# Mutating a minibinder against a Sedimenticola AAA domain-containing protein

The target is an AAA domain-containing protein from Sedimenticola: MYSIAVFNDQKSAGKTATTINLGHALSLAGYPVTLVDLDSAGDLSSGLGLFRPPTQGIDQVLQGTATLDSVTISTRDTLHLIPAGAGLAEFEREQPSESESGLRLRQAITGETPDQSVMIFDCPSRSGALTANLLLGVNMVLMPVPGDDEGAAALPRLLETIRQFRSARERPLDYAVLMNRIPQRRRLTGPAASKFCSLAPDHFLRSVICQSDLIDRARSAGRTVFEYRPNSRSAEDFRLLAQELVKRMGQTDG

The starting minibinder is: GLSEKDKKFYKDVTKDIKSIFKHMLKDVNFKAMSADDKAALGKKSIKQVARFMIILSRIDDPNPEEKEEGIRKLTGEAFVDVVKASLDDDDD

Folding the sequences together gives this model.
């Protein structure tokens, strides 16, 4: 099992859309994929068309009463979901220190035997024990960053967070920045572009996700971009992202 | 043999590179820098901007590999032009 945390502490960063569409792209490329909803709002489940998700999900694993497999449901061929569960909100507020639920999550991730399966966590917007234990346990952190002034302003904080968790880990942490909601290239110039260039060009994936209303429309309909408009630029963007990540997973064996 | 599409692409890329350098280097006093310091800044800045432009070129061309060397060359040329313009503007 290869684990990916989709992380950014900004609510509008596109974490959920990235989780859904990357997950489906990897599934279509032949990888068994499980998506995990770690936000009590349930946006991951509804974005996959599960508008009334089960009341039991990852919250049961955090309680120590269930395994990951036992709360996994099928959403598409080779694409699975672990919903948030009705009890998740209680765990979102826990502090990182001495969190038994956070430790259970990290142990569930790090105790798995390596295979071709991929697990992708849609991280909560709120910092806490769950996010901390993901960043201590996962093989990779993927950080979607909006291609605008807000994204550029937030990037130093995100990179410092990653530096801190890398220094705290015994095992290597792979990480990358995904340029998300990129406008027309000419509009991404000036101060924002100069800041991205100065801070992190070596950490950026080659793949980009272009700004498109299609992505939000698909998610509102409970469909992936591959289902909603399979021949769209958005579908190609996520397909290329999946291809790039497959190469990266092959270079690191966790 | 460049196509009209490719000529427009490189023209647009050159404009974008110059805009990025204008903002990235706006507070740099090139007249106060040694030749070695200018060369080190150039090596770093050209690498950063060229990599970013290669990533962004994927908006127009999903497989930009054949254009990467051209983007690196244009980035180097644009940096030199920015330095020259800065030195000439301070020349009273």
């Amino acid at each position: 099992m290869y684990s990916i945390a989709v992380f950014n502490d900004q609510k509008s960063a596109g974490k959920t859309a990235t989780t859904i569409n990357l997950g489906h792209a990897l599934s279509l490329a032949g990888y068994p994929v499980t998506l995990v909803d770690l936000d009590s709002a349930g946006d991951l489940s509804s974005g996959l068309g599960l508008f009334r998700p089960p009341t039991q999900g990852i919250d049961q694993v955090l309680q120590g009463t269930a395994t990951l497999d036992s709360v996994t449901i099928s959403t598409r061929d080779t694409l699975h979901l672990i919903p948030a569960g009705a009890g998740l909100a209680e765990f979102e507020r826990e502090q990182p220190s001495e969190s038994e639920s956070g430790l259970r999550l990290r142990q569930a991730i790090t105790g798995e035997t390596p295979d071709q399966s991929v697990m992708i966590f849609d991280c909560p917007s709120r910092s806490g024990a769950l996010t901390a234990n993901l960043l201590l346990g996962v093989n990779m952190v993927l950080m979607p960053v909006p291609g605008d002034d807000e994204g550029a302003a937030a990037l130093p904080r995100l990179l410092e967070t990653i530096r801190q968790f890398r220094s705290a880990r015994e095992r290597p942490l792979d990480y990358a920045v995904l340029m998300n909601r990129i406008p027309q290239r000419r509009r991404l110039t000036g101060p924002a572009a100069s800041k991205f260039c100065s801070l992190a060009p070596d950490h950026f994936l080659r793949s980009v996700i272009c700004q498109s209303d299609l992505i939000d429309r698909a998610r509102s309909a409970g469909r992936t971009v591959f289902e909603y408009r399979p021949n769209s630029r958005s579908a190609e963007d996520f397909r290329l992202l999946a291809q790039e990540l497959v190469k990266r997973m092959g270079q690191t064996d966790g | 043999g460049l196509s009209e599409k490719d000529k427009k692409f490189y023209k647009d890329v050159t404009k974008d590179i110059k805009s990025i350098f204008k903002h990235m280097l706006k507070d740099v006093n090139f007249k106060a820098m040694s030749a070695d310091d200018k060369a080190a800044l150039g090596k770093k800045s050209i690498k950063q901007v060229a990599r970013f432009m290669i990533i962004l070129s994927r908006i127009d061309d999903p497989n930009p590999e054949e254009k990467e060397e051209g983007i690196r060359k244009l980035t180097g040329e644009a940096f030199v032009d920015v330095v020259k313009a800065s030195l000439d503007d301070d020349d009273d």

Every structure and every effect on binding described here is computed, not measured.

## The binder's helices and the loop after helix 2

Up, down or flat: where does predicted binding go after H23D/R51F in the binder? Up. In helix 1, H23 rests against target G190 and P191, whereas D23 hydrogen-bonds to target S194. In helix 2, R51 hydrogen-bonds to the target backbone at P201 and F204 but sits near the positive target R206. F51 gives up those bonds and lies against target A200, P201, F204 and R206. Trading charge repulsion for aromatic packing plausibly helps, though this trial cannot separate the mutations. Both are kept, and the variant becomes the parent, the design on which further mutations are made.

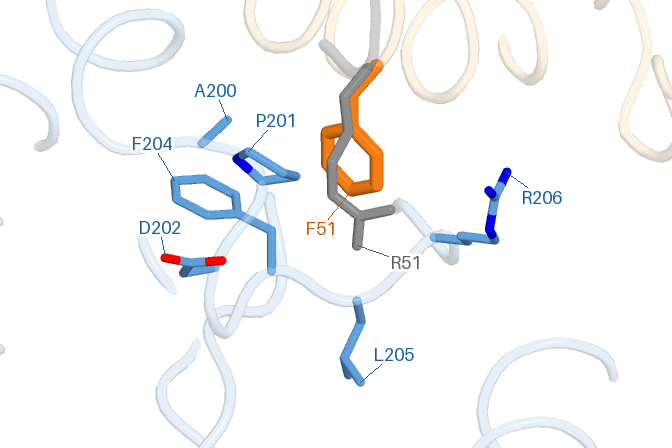
R51F beside target A200, P201, F204 and R206, with the old side chain gray, the new one orange and target residues blue. Each close-up shows one of several predicted models, with close polar atoms joined by dashes; the discussion ignores those that don't recur across predictions.

Does the R58E/I59S variant retain less predicted affinity than the parent? Yes, far less. In the parent's loop, R58 touches target R206, I59 touches target I182, Q184 and C210, and both hydrogen-bond through their backbones to target R233. The variant cannot be placed reliably on the target. The reversed charge, the lost hydrophobic side chain or both may be responsible.

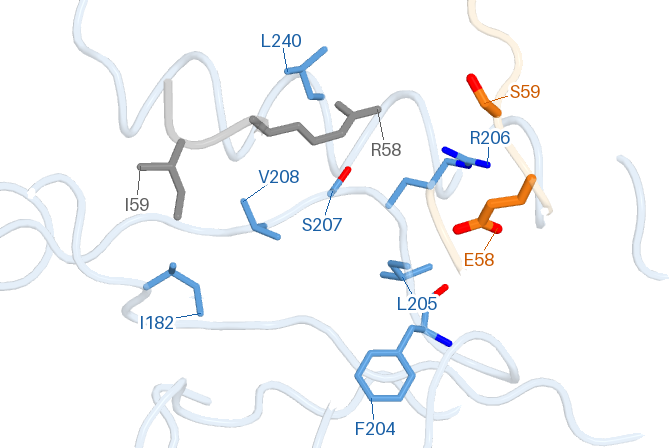
R58E/I59S laid onto the parent's pose, near target I182, R206 and V208.

Were the binder to carry S19D/F51I, how would it fare? Likely far worse than the parent. S19 in helix 1 has no steady partner, while F51 covers the target patch around P201 and F204. No dependable bound arrangement emerges for the variant. Losing the ring is a plausible cause, but the added negative charge could also matter.

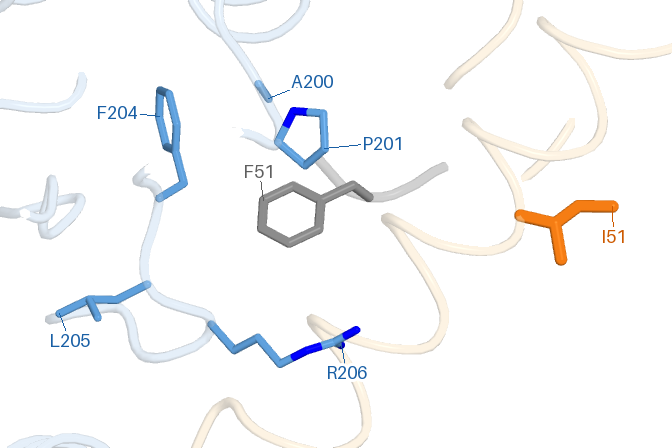
F51I laid onto the parent's pose, beside target A200, P201, F204 and R206.

Would the K15A variant bind less well than the parent? No, it is predicted to bind about as well. Neither lysine nor alanine makes a lasting target contact from this helix 1 position, which fits the neutral result. The parent keeps K15.

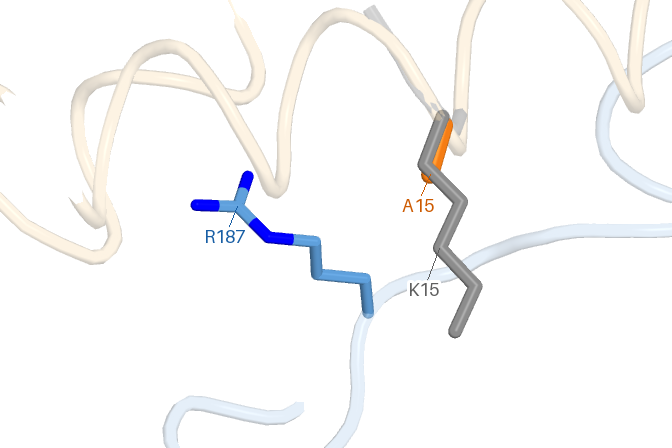
K15A shown with target R187.

Does modelled binding rise, fall or hold after Q48F/P62N? It falls steeply. Q48 in helix 2 lies against target C197 and S198 and hydrogen-bonds to the target backbone at S198 and A200. P62 in the loop meets target R233 and E236. The variant's placement is uncertain, but phenylalanine cannot supply glutamine's hydrogen bonds, and replacing proline may loosen the loop. Either could account for the fall.

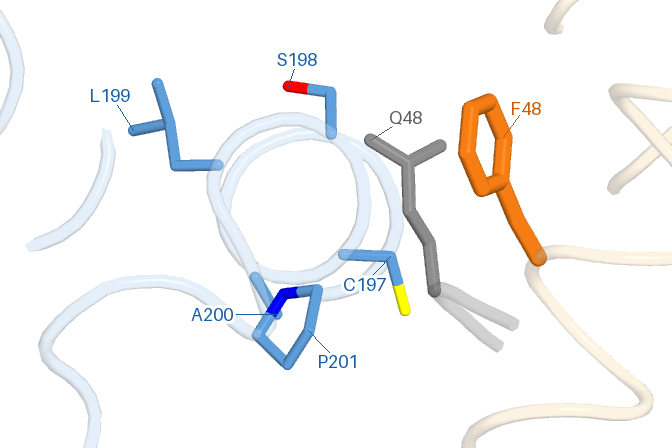
Q48F laid onto the parent's pose, near target C197, S198 and A200.

Is the D23M/V49T variant expected to retain less affinity than the parent? Yes, much less. M23 touches target P191 but loses the aspartate's hydrogen bond to target S194. In helix 2, V49 sits against target C197, which the more polar T49 only grazes. Binder M24 gains a backbone hydrogen bond to target S194, while binder Q48 loses its bond to target A200. Both altered hydrogen bonding and poorer nonpolar packing may contribute.

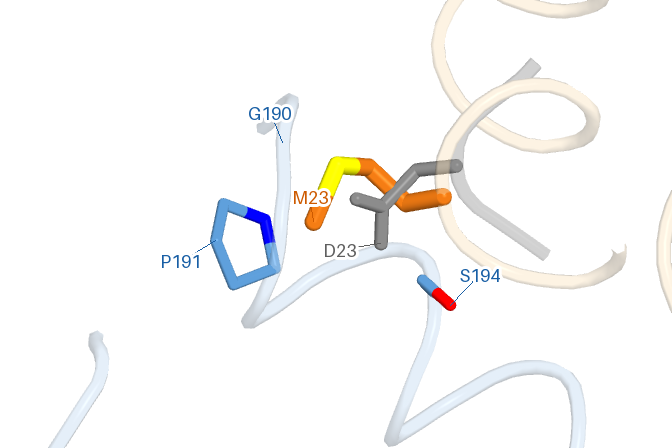
D23M beside target G190, P191 and S194.

How would the binder fare with F51L alone? Likely far worse than the parent. F51 spans target A200, P201, F204 and R206, and with leucine there the binder finds no convincing position. Together with the isoleucine variant, this suggests that hydrophobicity is not enough and that the patch prefers a broad, flat ring.

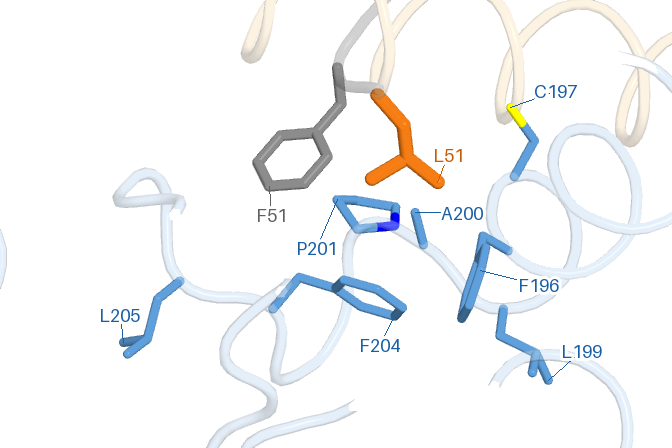
F51L laid onto the parent's pose, near target A200, P201 and F204.

Would the L56I variant bind less well than the parent? No, it is predicted to bind far better. L56 in helix 2 only brushes target I182, whereas I56 settles against it. The binder's loop also shifts: R58 gains contact with target V208 and a salt bridge to target D237, despite approaching the positive target R233. Binder I59 lets go of target I182, Q184 and R233. Isoleucine branches closer to the backbone than leucine, which may improve the local fit and reposition the loop. This variant becomes the parent.

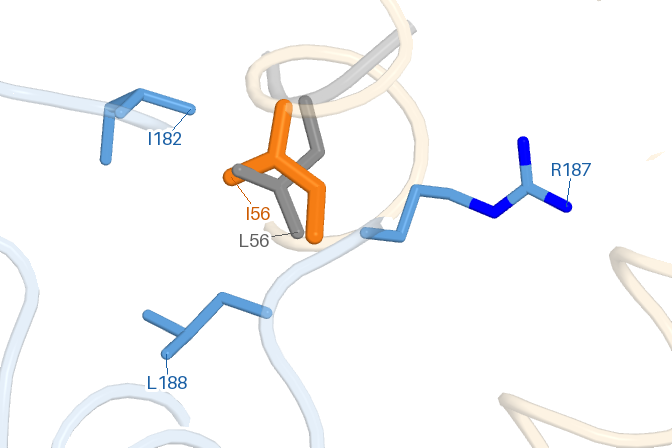
L56I beside target I182, R187 and L188.

## The hydrophobic center and its surroundings

Up, down or flat: predicted binding after I20V/I54L? Down. I20 in helix 1 reaches target A193 and C197, while the shorter V20 keeps only C197. Binder position 54 scarcely meets target R206 with either side chain, and binder I56 loses target I182. Thinner hydrophobic packing is a reasonable explanation, though neither mutation is tested alone.

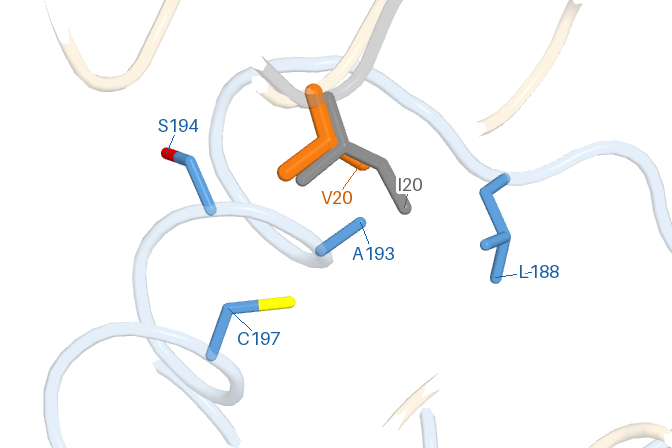
I20V near target L188, A193, S194 and C197.

Does the E77Q variant retain less computed affinity than the parent? Yes, it retains less. Position 77 in helix 3 has no stable target contact before or after. Elsewhere, binder R58 loses its salt bridge to target D237, and binder I59 returns to target I182 and R233. Removing the charge may affect the loop indirectly, but the contacts do not show how.

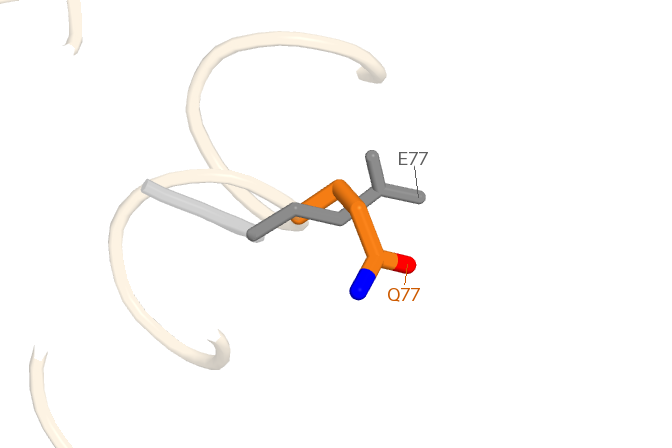
E77Q, with no target residue close enough to be drawn.

Were the binder to carry S19D alone, how would it fare? Likely far worse than the parent. In this parent, S19 lightly touches target T189 and G190, while D19 holds no steady contact. Binder I55 and R58 lose target V208, and binder I56 loses target I182, although other contacts form. A charged group may be hard to accommodate so near the target loop. S19D could therefore also have contributed to the S19D/F51I result.

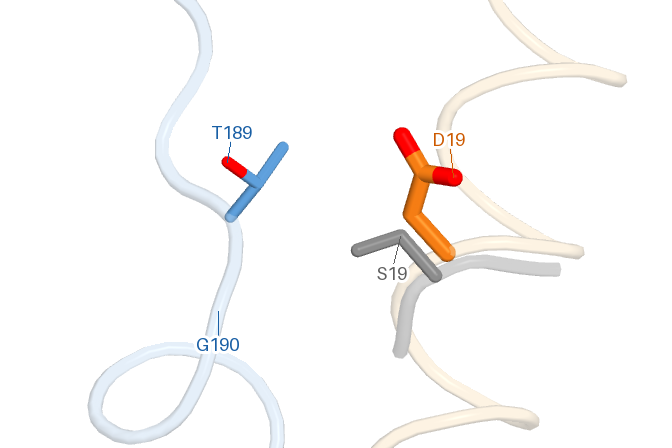
S19D beside target T189 and G190.

Would the F52W/D60R variant bind less well than the parent? Yes, far less well in the prediction. F52 in helix 2 nestles among target L188, A193, F196 and C197, and the larger W52 gains target M179 but loses A193. In the loop, D60 forms a salt bridge with target R233, whereas R60 sits near the positive target R187. Exchanging attraction for repulsion probably hurts, and the bulkier ring may as well.

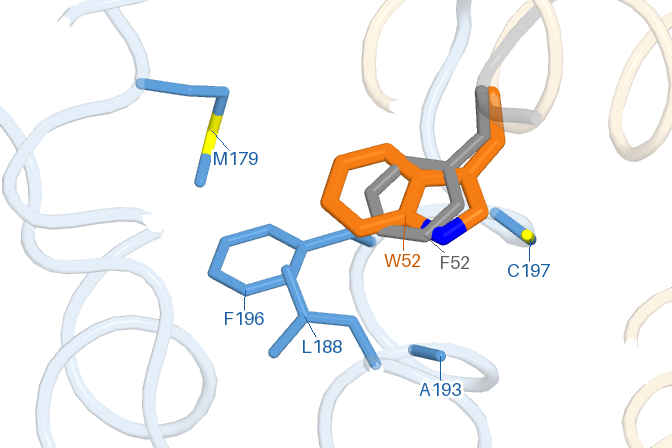
F52W among target M179, L188, A193, F196 and C197.

Does predicted binding rise, fall or hold after K15A, now that the parent carries L56I? It falls. Again, neither side chain at position 15 engages the target steadily. Binder I59 gains target Q184 and binder R58 is no longer close to the charge of target R233, but these shifts do not explain the loss. A mutation that is neutral in one parent need not be neutral in another.

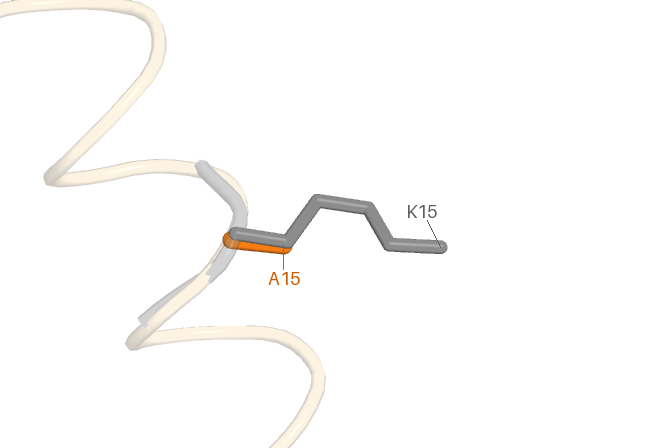
K15A, with no target residue near enough to be shown.

Is the T14D variant expected to retain less affinity than the parent? Yes, less. Neither T14 nor D14 in helix 1 has a steady target partner, yet binder I56 loses target I182. Binder R58 leaves target V208 and hydrogen-bonds to the backbone of target R206. Aspartate is generally unfavorable within a helix, so an indirect structural effect is possible.

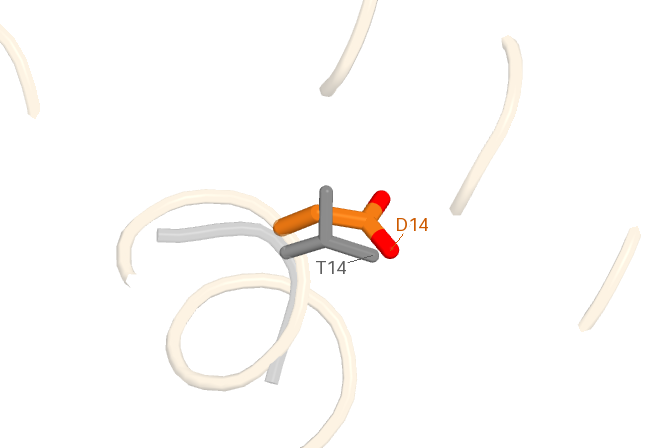
T14D, with no target residue within drawing distance.

## The whole interface

The best design overall carries H23D/R51F/L56I and is predicted to bind far better than the start, with a confidently modelled interface: GLSEKDKKFYKDVTKDIKSIFKDMLKDVNFKAMSADDKAALGKKSIKQVAFFMIIISRIDDPNPEEKEEGIRKLTGEAFVDVVKASLDDDDD

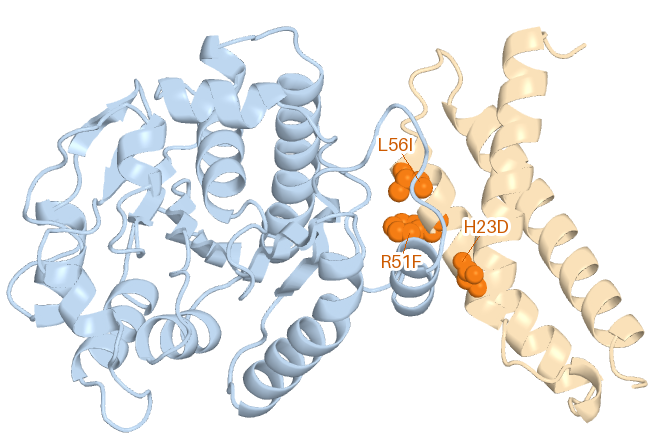
The final complex, with the target pale blue, the binder pale orange and side chains that differ from the start as orange spheres.

The predictions favor a hydrophobic center, with binder I20, M24, V49 and F52 gathered around target C197. They favor phenylalanine at binder position 51, against target A200, P201 and F204, and isoleucine at position 56, against target I182.

Around that center they favor matched polar groups. Binder Q48 hydrogen-bonds to the target backbone, and binder D16, R58, D60 and E68 pair with target R187, D237, R233 and R206, respectively. The role of binder D23 is less certain, since it arrives together with F51 and ends up against target G190 without its earlier hydrogen bond.

The predictions disfavor leucine at binder position 51, aspartate at 14 or 19, and removal of the final design's charges at 15 or 77, even where these residues make little or no direct contact. On the weaker evidence of paired mutations, they also disfavor reversing the loop charges at 58 or 60, putting bulkier rings at 48 or 52, and making positions 20 or 49 smaller or more polar.